# Reading mutations at a cystatin interface

The binder covers a patch of strands, neighboring loops and part of a helix on a cystatin-B-like protein from *Pristiophorus japonicus*. This surface mixes hydrophobic, polar and charged side chains.

Target sequence: MDPTHPILGAPTSTEAVTEEIQQLVQSLKTDVEKELNRKFKIFHAISYKSQLVSGTNYFVKILVGDANDYIHVYIYRPLPQSKNKPCVNGVQTDKKLFDDIHHFSGTCQQQSS

The starting design, an 80-residue minibinder: EPKWRLKIMSEEEDHMYVEGEFAGRRYTFVWIDGKVYLFFVEDGKLKAVELSEKELEKKLKKMDEESKKIMRRVIEKLRQ

Predicted complex (target, then binder):
Amino acid sequence: MDPTHPILGAPTSTEAVTEEIQQLVQSLKTDVEKELNRKFKIFHAISYKSQLVSGTNYFVKILVGDANDYIHVYIYRPLPQSKNKPCVNGVQTDKKLFDDIHHFSGTCQQQSS
Amino acid sequence: EPKWRLKIMSEEEDHMYVEGEFAGRRYTFVWIDGKVYLFFVEDGKLKAVELSEKELEKKLKKMDEESKKIMRRVIEKLRQ
């Protein structure tokens, strides 16, 4: 890894959901429901961003209610050779259509002070 | 010359999701709250546009027969 070359690890711009991303999101629906202690009748990924790490972070905007009711879900997908399953690393509720989805839980850095 | 290809992803009494592809780009039609929205990404930004019955009917001309059946179901939702 060349630390002076910012392309590795930079978040992408917003992308349209693919079948692969929708399947990944649906496979983690129960994990999201457990984290929020909430069941979703409506749960459909609308857009996402990705970020290379050791594996890939996905930041997914998910429609969960009416046309203005979204959550953002942060998913980590390990490298294939690790044999670990994808997991939910964070959920933000009460999002609107135009709320930015590339915000990674940056407020977590403040917990140490 | 390009044609819409549609697939129903979910259909319930109060909402319906249809994924579509046109000219190599992905779109989502959503019927919810008595309205139809088209979601897509343009220049790295998520966009949503409310579509009228007239706009939906205009799109029928560029759909294959399977997709026309799906779009007519969407249009019926607006008439309720």

All structures are computed, and every binding outcome is a prediction from a modeled interface, not a measurement. Each step mutates the baseline, the best design so far, and is compared with it. Mutations are always in the binder.

## 1. D14E and D33G

Are D14E and D33G a good idea or a bad idea for binding? Neither, really: predicted binding holds about steady, and the starting design remains the baseline.

Both positions are in binder loops. D14 forms a salt bridge with target K41, which the longer glutamate does not keep. D33 lies against target D66, a like charge, and glycine removes that contact. Losing an attraction and a repulsion may cancel out, or neither may matter much.

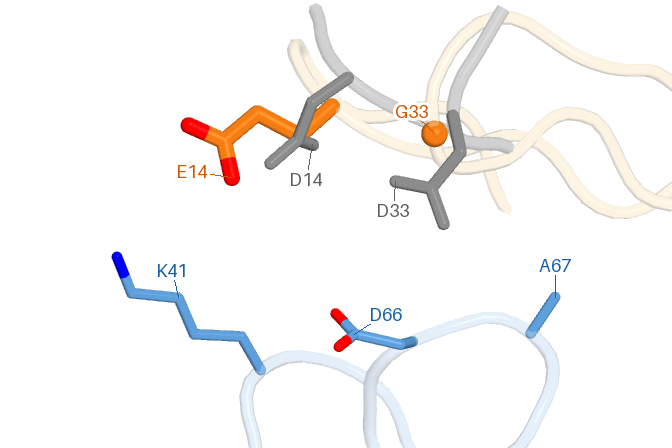
D14E and D33G near target K41, D66 and A67, with old side chains in gray, new ones in orange and target residues in blue. Throughout, dashed lines are the polar contacts of just the one model drawn; the text counts only contacts that most of the models share.

## 2. Y17W and T28N

What are Y17W and T28N likely to do to binding? Likely very little, so the baseline stays.

On binder strand 2, Y17 rests against target H44. Tryptophan keeps that contact and also reaches target A45, I46 and L63. Position 28, on strand 3, has no lasting hold on the target in either form. The contacts do not explain why the broader footprint brings no gain.

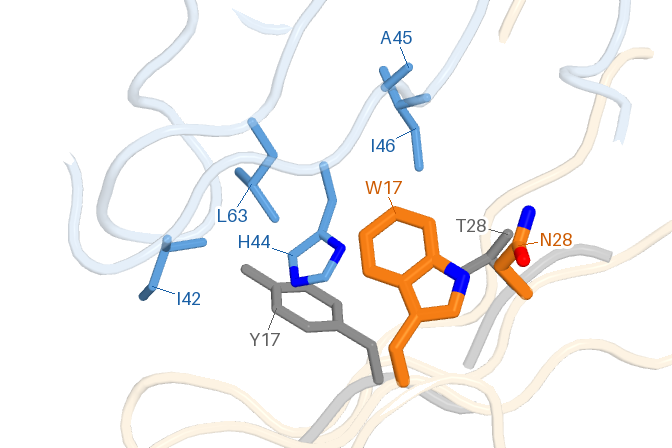
Y17W and T28N with target H44, A45, I46 and L63.

## 3. R26F and V41T

Is the effect of R26F and V41T on affinity enhancing, neutral or detrimental? It is predicted to be detrimental, and both are dropped.

R26, on binder strand 3, hydrogen-bonds to the backbone of target V17. Phenylalanine cannot do so and only grazes target A16. On strand 4, threonine keeps valine's contacts with target T14, E15 and A16 but makes the position more polar. Either change could be responsible.

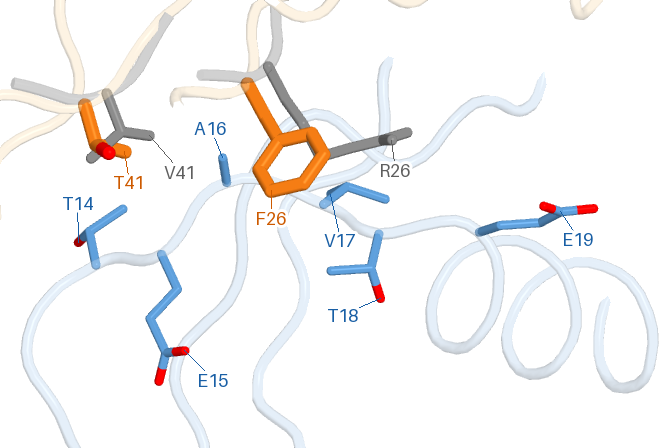
R26F and V41T beside the target stretch from T14 to E19.

## 4. Y37F, F39V and L46M

What do Y37F, F39V and L46M do to the interaction? They are predicted to loosen it greatly, and none is kept.

In the baseline, strand 4 sets Y37 against target A67 and F39 against target I46 and L97. Binder L46, on strand 5, meets target I46, S47, K61 and L97. The variant cannot be placed reliably, so its contacts are unknown. Shrinking F39 while making its neighbor more flexible may disrupt a shared hydrophobic patch.

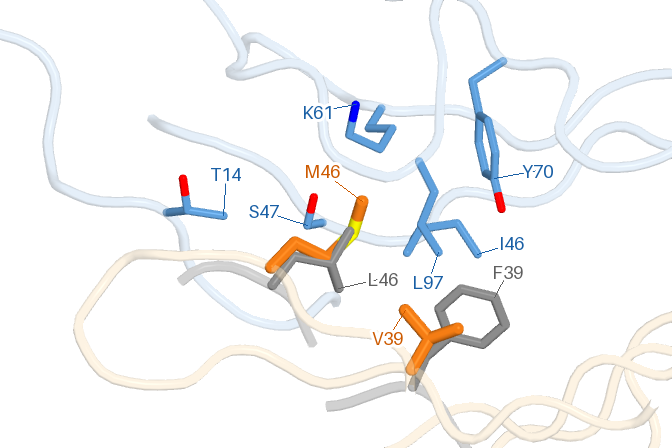
F39V and L46M with target I46, S47, K61 and L97.

## 5. R26W and Y37N

Do R26W and Y37N make a better or a worse binder? A worse one, by prediction, so the baseline stands.

Tryptophan at binder position 26 gives up the hydrogen bond to the target V17 backbone and only brushes A16, as phenylalanine does. The small, polar N37 loses tyrosine's contact with target A67. A large ring seems to find little to grip at position 26, though each trial of one includes another mutation.

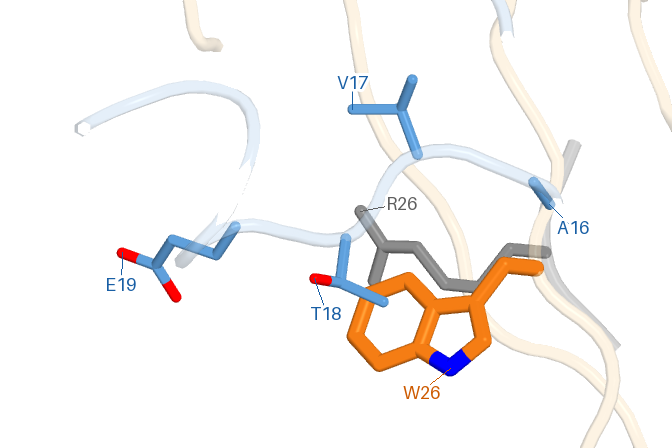
R26W beside target A16, V17, T18 and E19.

## 6. Y17R, I32H and D33Y

How would binding shift with Y17R, I32H and D33Y? It would probably weaken, and the baseline is unchanged.

Binder R17 stays against target H44 and adds a hydrogen bond to it. H32, on strand 3, meets target D66 as isoleucine does, while Y33 removes the like charge but scarcely reaches D66. Binder G44 loses its backbone hydrogen bond to target T14. The new bond may not repay that loss and the removal of the ring at 17.

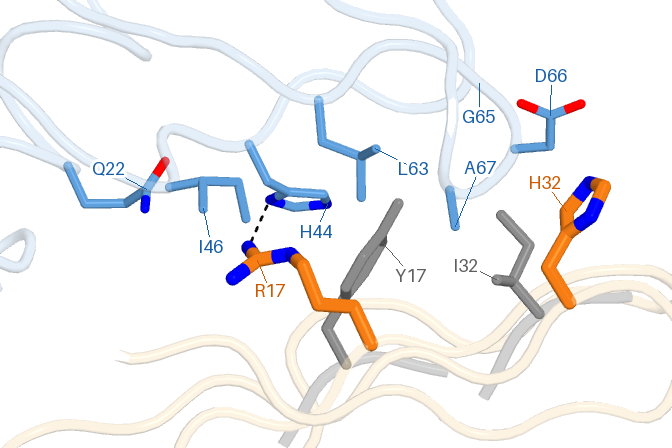
Y17R and I32H with target H44, G65, D66 and A67.

## 7. V30I and I32A

Are V30I and I32A a good idea or a bad idea? Binding is predicted to drop, so neither goes forward.

Both sit on binder strand 3. Position 30 merely trades a glancing contact with target L63 for one with target I46. Alanine at 32 loses isoleucine's contact with target D66. That lost packing is a plausible cause, but it is not tested alone.

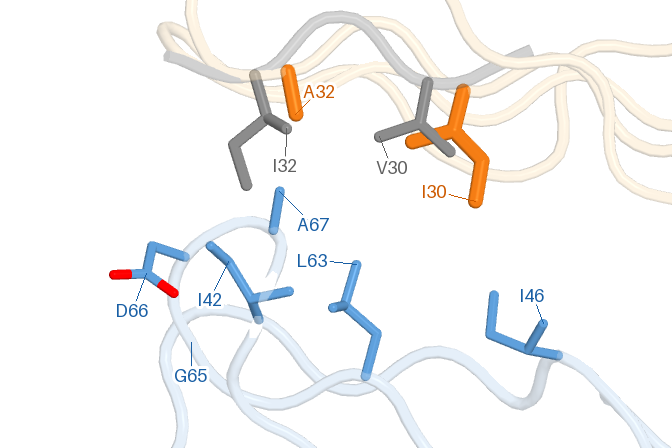
V30I and I32A near target I46, L63 and D66.

## 8. S10F and H15N

What are S10F and H15N likely to do to binding? Likely enhance it greatly, and this variant becomes the baseline.

S10, on binder strand 1, makes no stable contact, whereas phenylalanine lies against target Q22, Q26 and H44. On strand 2, N15 preserves histidine's contact with target I42 and adds a hydrogen bond to H44. The ring covers new surface and the amide finds a polar partner, so both may contribute.

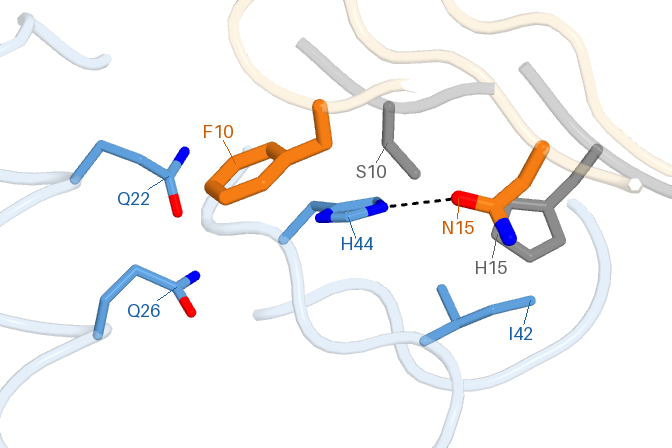
S10F and H15N with target Q22, Q26, I42 and H44.

## 9. N15L, V30I and G44Q

Are N15L, V30I and G44Q enhancing, neutral or detrimental for affinity? Strongly detrimental, the prediction says, so the step 8 baseline stays.

No dependable bound arrangement emerges. Leucine cannot reproduce the hydrogen bond from binder N15 to target H44, and V30 has only light contact with target I46 and L63 to begin with. Binder G44 bonds to target T14 through its backbone, and its loop may need glycine's unusual flexibility.

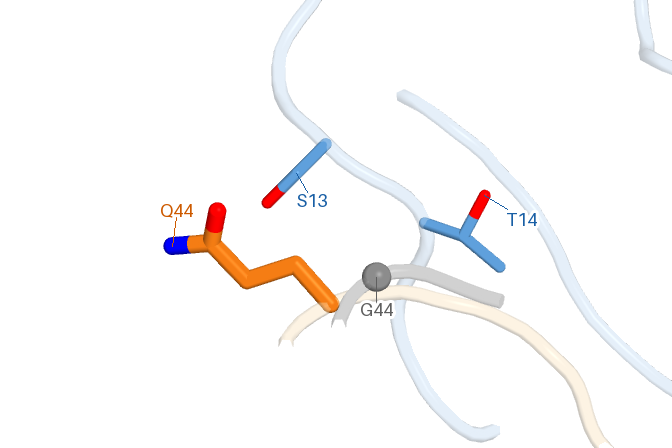
G44Q near target S13 and T14.

## 10. F39Y, V41I and A48Q

What do F39Y, V41I and A48Q do to the interaction? They are predicted to tighten it, and all three join the baseline.

Binder Y39 keeps the ring against target I46 and L97 while adding a hydrogen bond to target Y70. Binder I41 covers target T14, E15 and A16, as valine does. On strand 5, Q48 retains alanine's contact with L97 and hydrogen-bonds to target Y70 and the A67 backbone. The gain plausibly comes from adding polar bonds without surrendering packing.

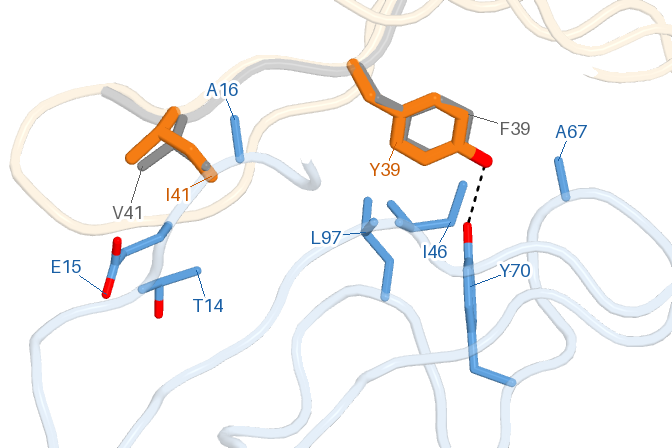
F39Y and V41I with target T14, E15, A16, I46, Y70 and L97.

## 11. F10N, Y17T and Q48L

Do F10N, Y17T and Q48L give a better or a worse binder? The prediction is a worse one, leaving the step 10 baseline in place.

Binder N10 loses the ring's contacts with target Q22, Q26 and H44. T17 still meets H44 but lacks the hydrogen bonds that Y17 now makes to target Q22 and the A45 backbone. L48 keeps target L97 but cannot bond to A67 or Y70. Binder G44 also releases target T14. Extra packing between binder Y39 and target Y70 apparently cannot compensate.

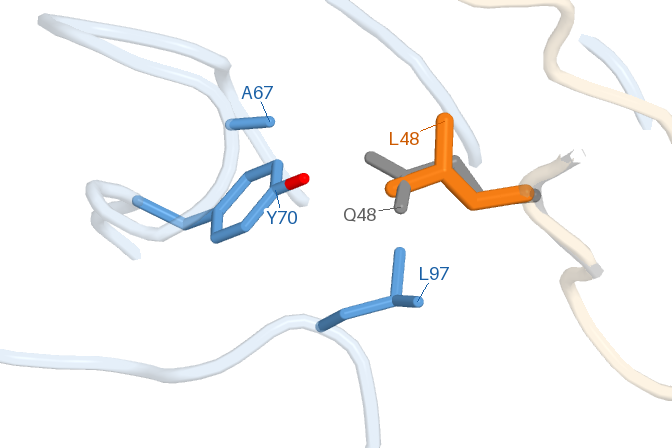
Q48L with target A67, Y70 and L97.

## 12. E19L and R26N

How would binding shift if the binder took on E19L and R26N? It would probably strengthen, and the pair enters the baseline.

Binder E19, on strand 2, only skims target V17, while leucine settles against target T18 and E19. Removing an acid near the target's own glutamate may help. R26, by now resting on target A16 and T18, becomes an asparagine that lightly touches that stretch.

Elsewhere, binder K7 gains contact with target E19, and binder M9 and Y17 with target Q22. Binder D33 no longer sits close to the like charge of target D66, and the bond from binder G44 to target T14 disappears.

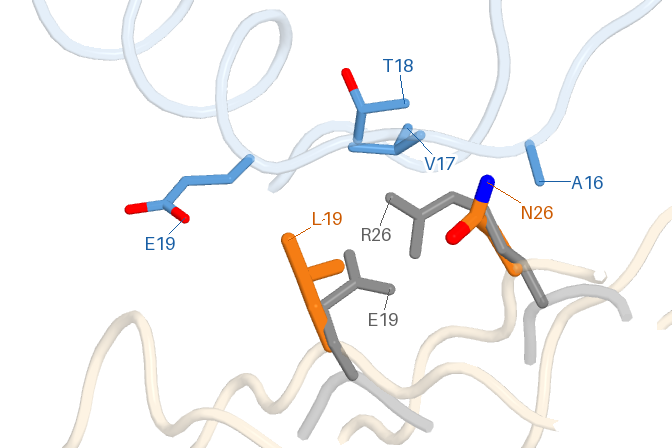
E19L and R26N beside target A16, V17, T18 and E19.

## 13. Y17H and Y39W

Are Y17H and Y39W a good idea or a bad idea? Predicted affinity falls sharply, so the step 12 baseline holds.

The modeling finds no convincing placement for this variant. Binder Y17 lies against target Q22, H44 and A45, bonding to Q22 and the A45 backbone, and histidine may be too short to do the same. Tryptophan at 39 lacks the hydroxyl that bonds to target Y70 and may crowd target I46 and L97.

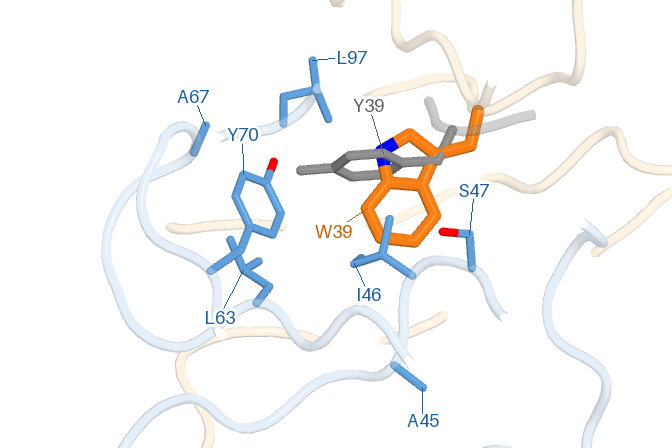
Y39W with target I46, Y70 and L97, the variant overlaid on the earlier design's pose.

## 14. K7F and D14E

What are K7F and D14E likely to do to binding? Likely nothing notable, and the baseline is retained.

K7, on binder strand 1, forms a salt bridge with target E19, which phenylalanine leaves altogether. Binder E14 again forfeits the bridge to target K41, keeping only a faint contact. Binder L19 gains contact with target V17. Both bridges seem dispensable, perhaps because water competes for exposed charges.

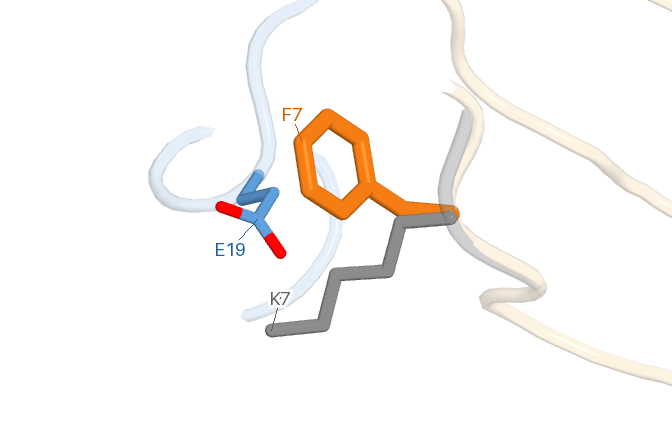
K7F near target E19.

## 15. M9V, I41K and L46T

Is the effect of M9V, I41K and L46T enhancing, neutral or detrimental? Severely detrimental to predicted affinity, so all are discarded.

The variant has no trustworthy docked structure. Valine shortens binder M9, which reaches from strand 1 to target E19 and Q22. Lysine puts a charge where binder I41 covers target T14, E15 and A16. Threonine is smaller and more polar than binder L46, which meets target I46, S47, K61 and L97. Lost hydrophobic packing is a likely common thread.

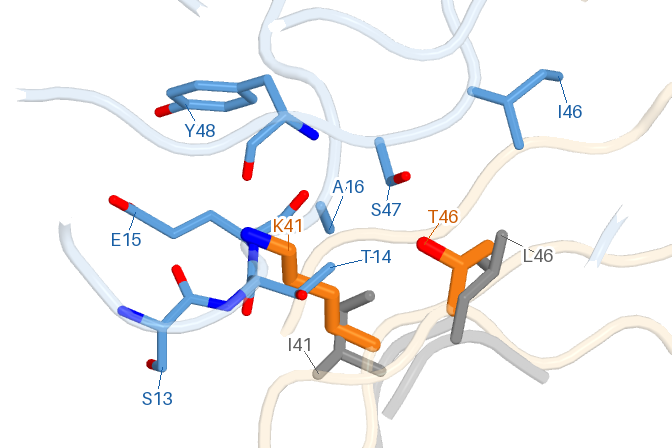
I41K and L46T with target T14, E15, A16, I46 and S47, the variant superimposed on the earlier design's pose.

## 16. Y37L and L46F

What do Y37L and L46F do to the interaction? They are expected to loosen it greatly, and neither is adopted.

Binder L37 hardly reaches target A67. F46 keeps target I46, S47 and L97 but loses K61. The effects spread: binder Y39 leaves L97, Q48 loses its bond to the A67 backbone, and L19 leaves target T18. Binder F10 gains contact with target Q22 and Q26, and I32 with target D66. The bulkier ring at 46 may shift the whole interface, though L37 could share the blame.

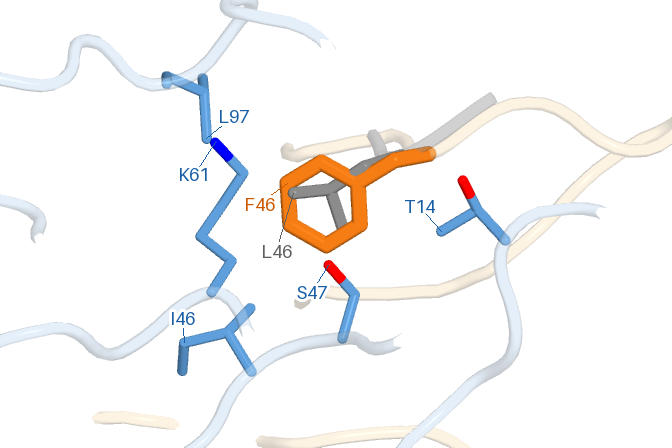
L46F with target I46, S47, K61 and L97.

## 17. L19Q and Y37F

Do L19Q and Y37F make a better or a worse binder? Neither: predicted binding stays comparable, and the baseline does not change.

Binder Q19 keeps the contacts with target T18 and E19 and adds a hydrogen bond to the V17 backbone. F37 meets target A67 as tyrosine does, suggesting that the hydroxyl is dispensable. New contacts from binder M9 to target Q23 and binder D33 to target D66 bring no clear net gain.

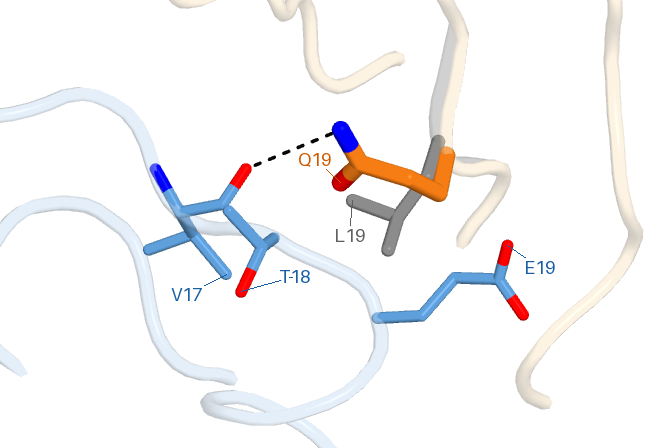
L19Q beside target V17, T18 and E19.

## What this target wants from a binder

The best design comes from step 12 and carries S10F, H15N, E19L, R26N, F39Y, V41I and A48Q. Its modeled interface is confident, and it is predicted to bind far better than the start.

Final sequence: EPKWRLKIMFEEEDNMYVLGEFAGRNYTFVWIDGKVYLYFIEDGKLKQVELSEKELEKKLKKMDEESKKIMRRVIEKLRQ

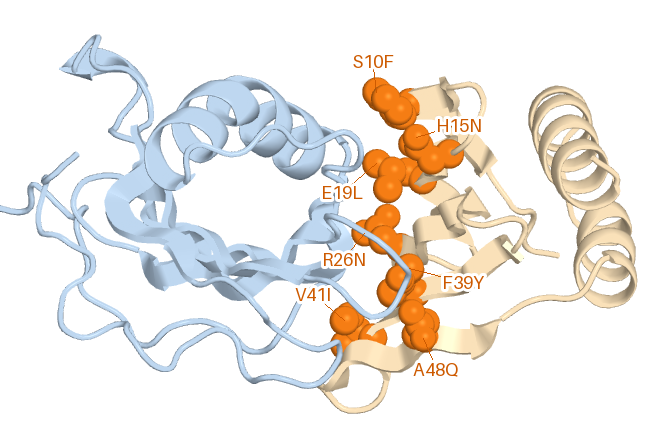
The whole final complex, with the target in pale blue, the binder in pale orange and side chains that differ from the start as orange spheres.

Because every step combines mutations, preferences at single positions are inferences. The predictions favor hydrophobic cover of target I46 and L97 by binder Y39 and L46, with isoleucine or valine at binder position 41 over target T14, E15 and A16. Beside this packing, they favor the hydroxyl of binder Y39 and the amide of Q48 as partners for target Y70.

Around target H44, they favor binder F10, the hydrogen-bonding N15 and a large aromatic at 17, where tyrosine also bonds to target Q22 and A45. Binder position 37 suits tyrosine or phenylalanine against target A67, and position 19 suits uncharged leucine or glutamine near target E19. The salt bridges from binder K7 and D14 appear optional.

The predictions disfavor variants that replace binder L46, shrink or enlarge the ring at 39, remove the ring at 10 or 37, put a smaller or charged residue at 17, make 41 polar, or place a bulky aromatic at 26.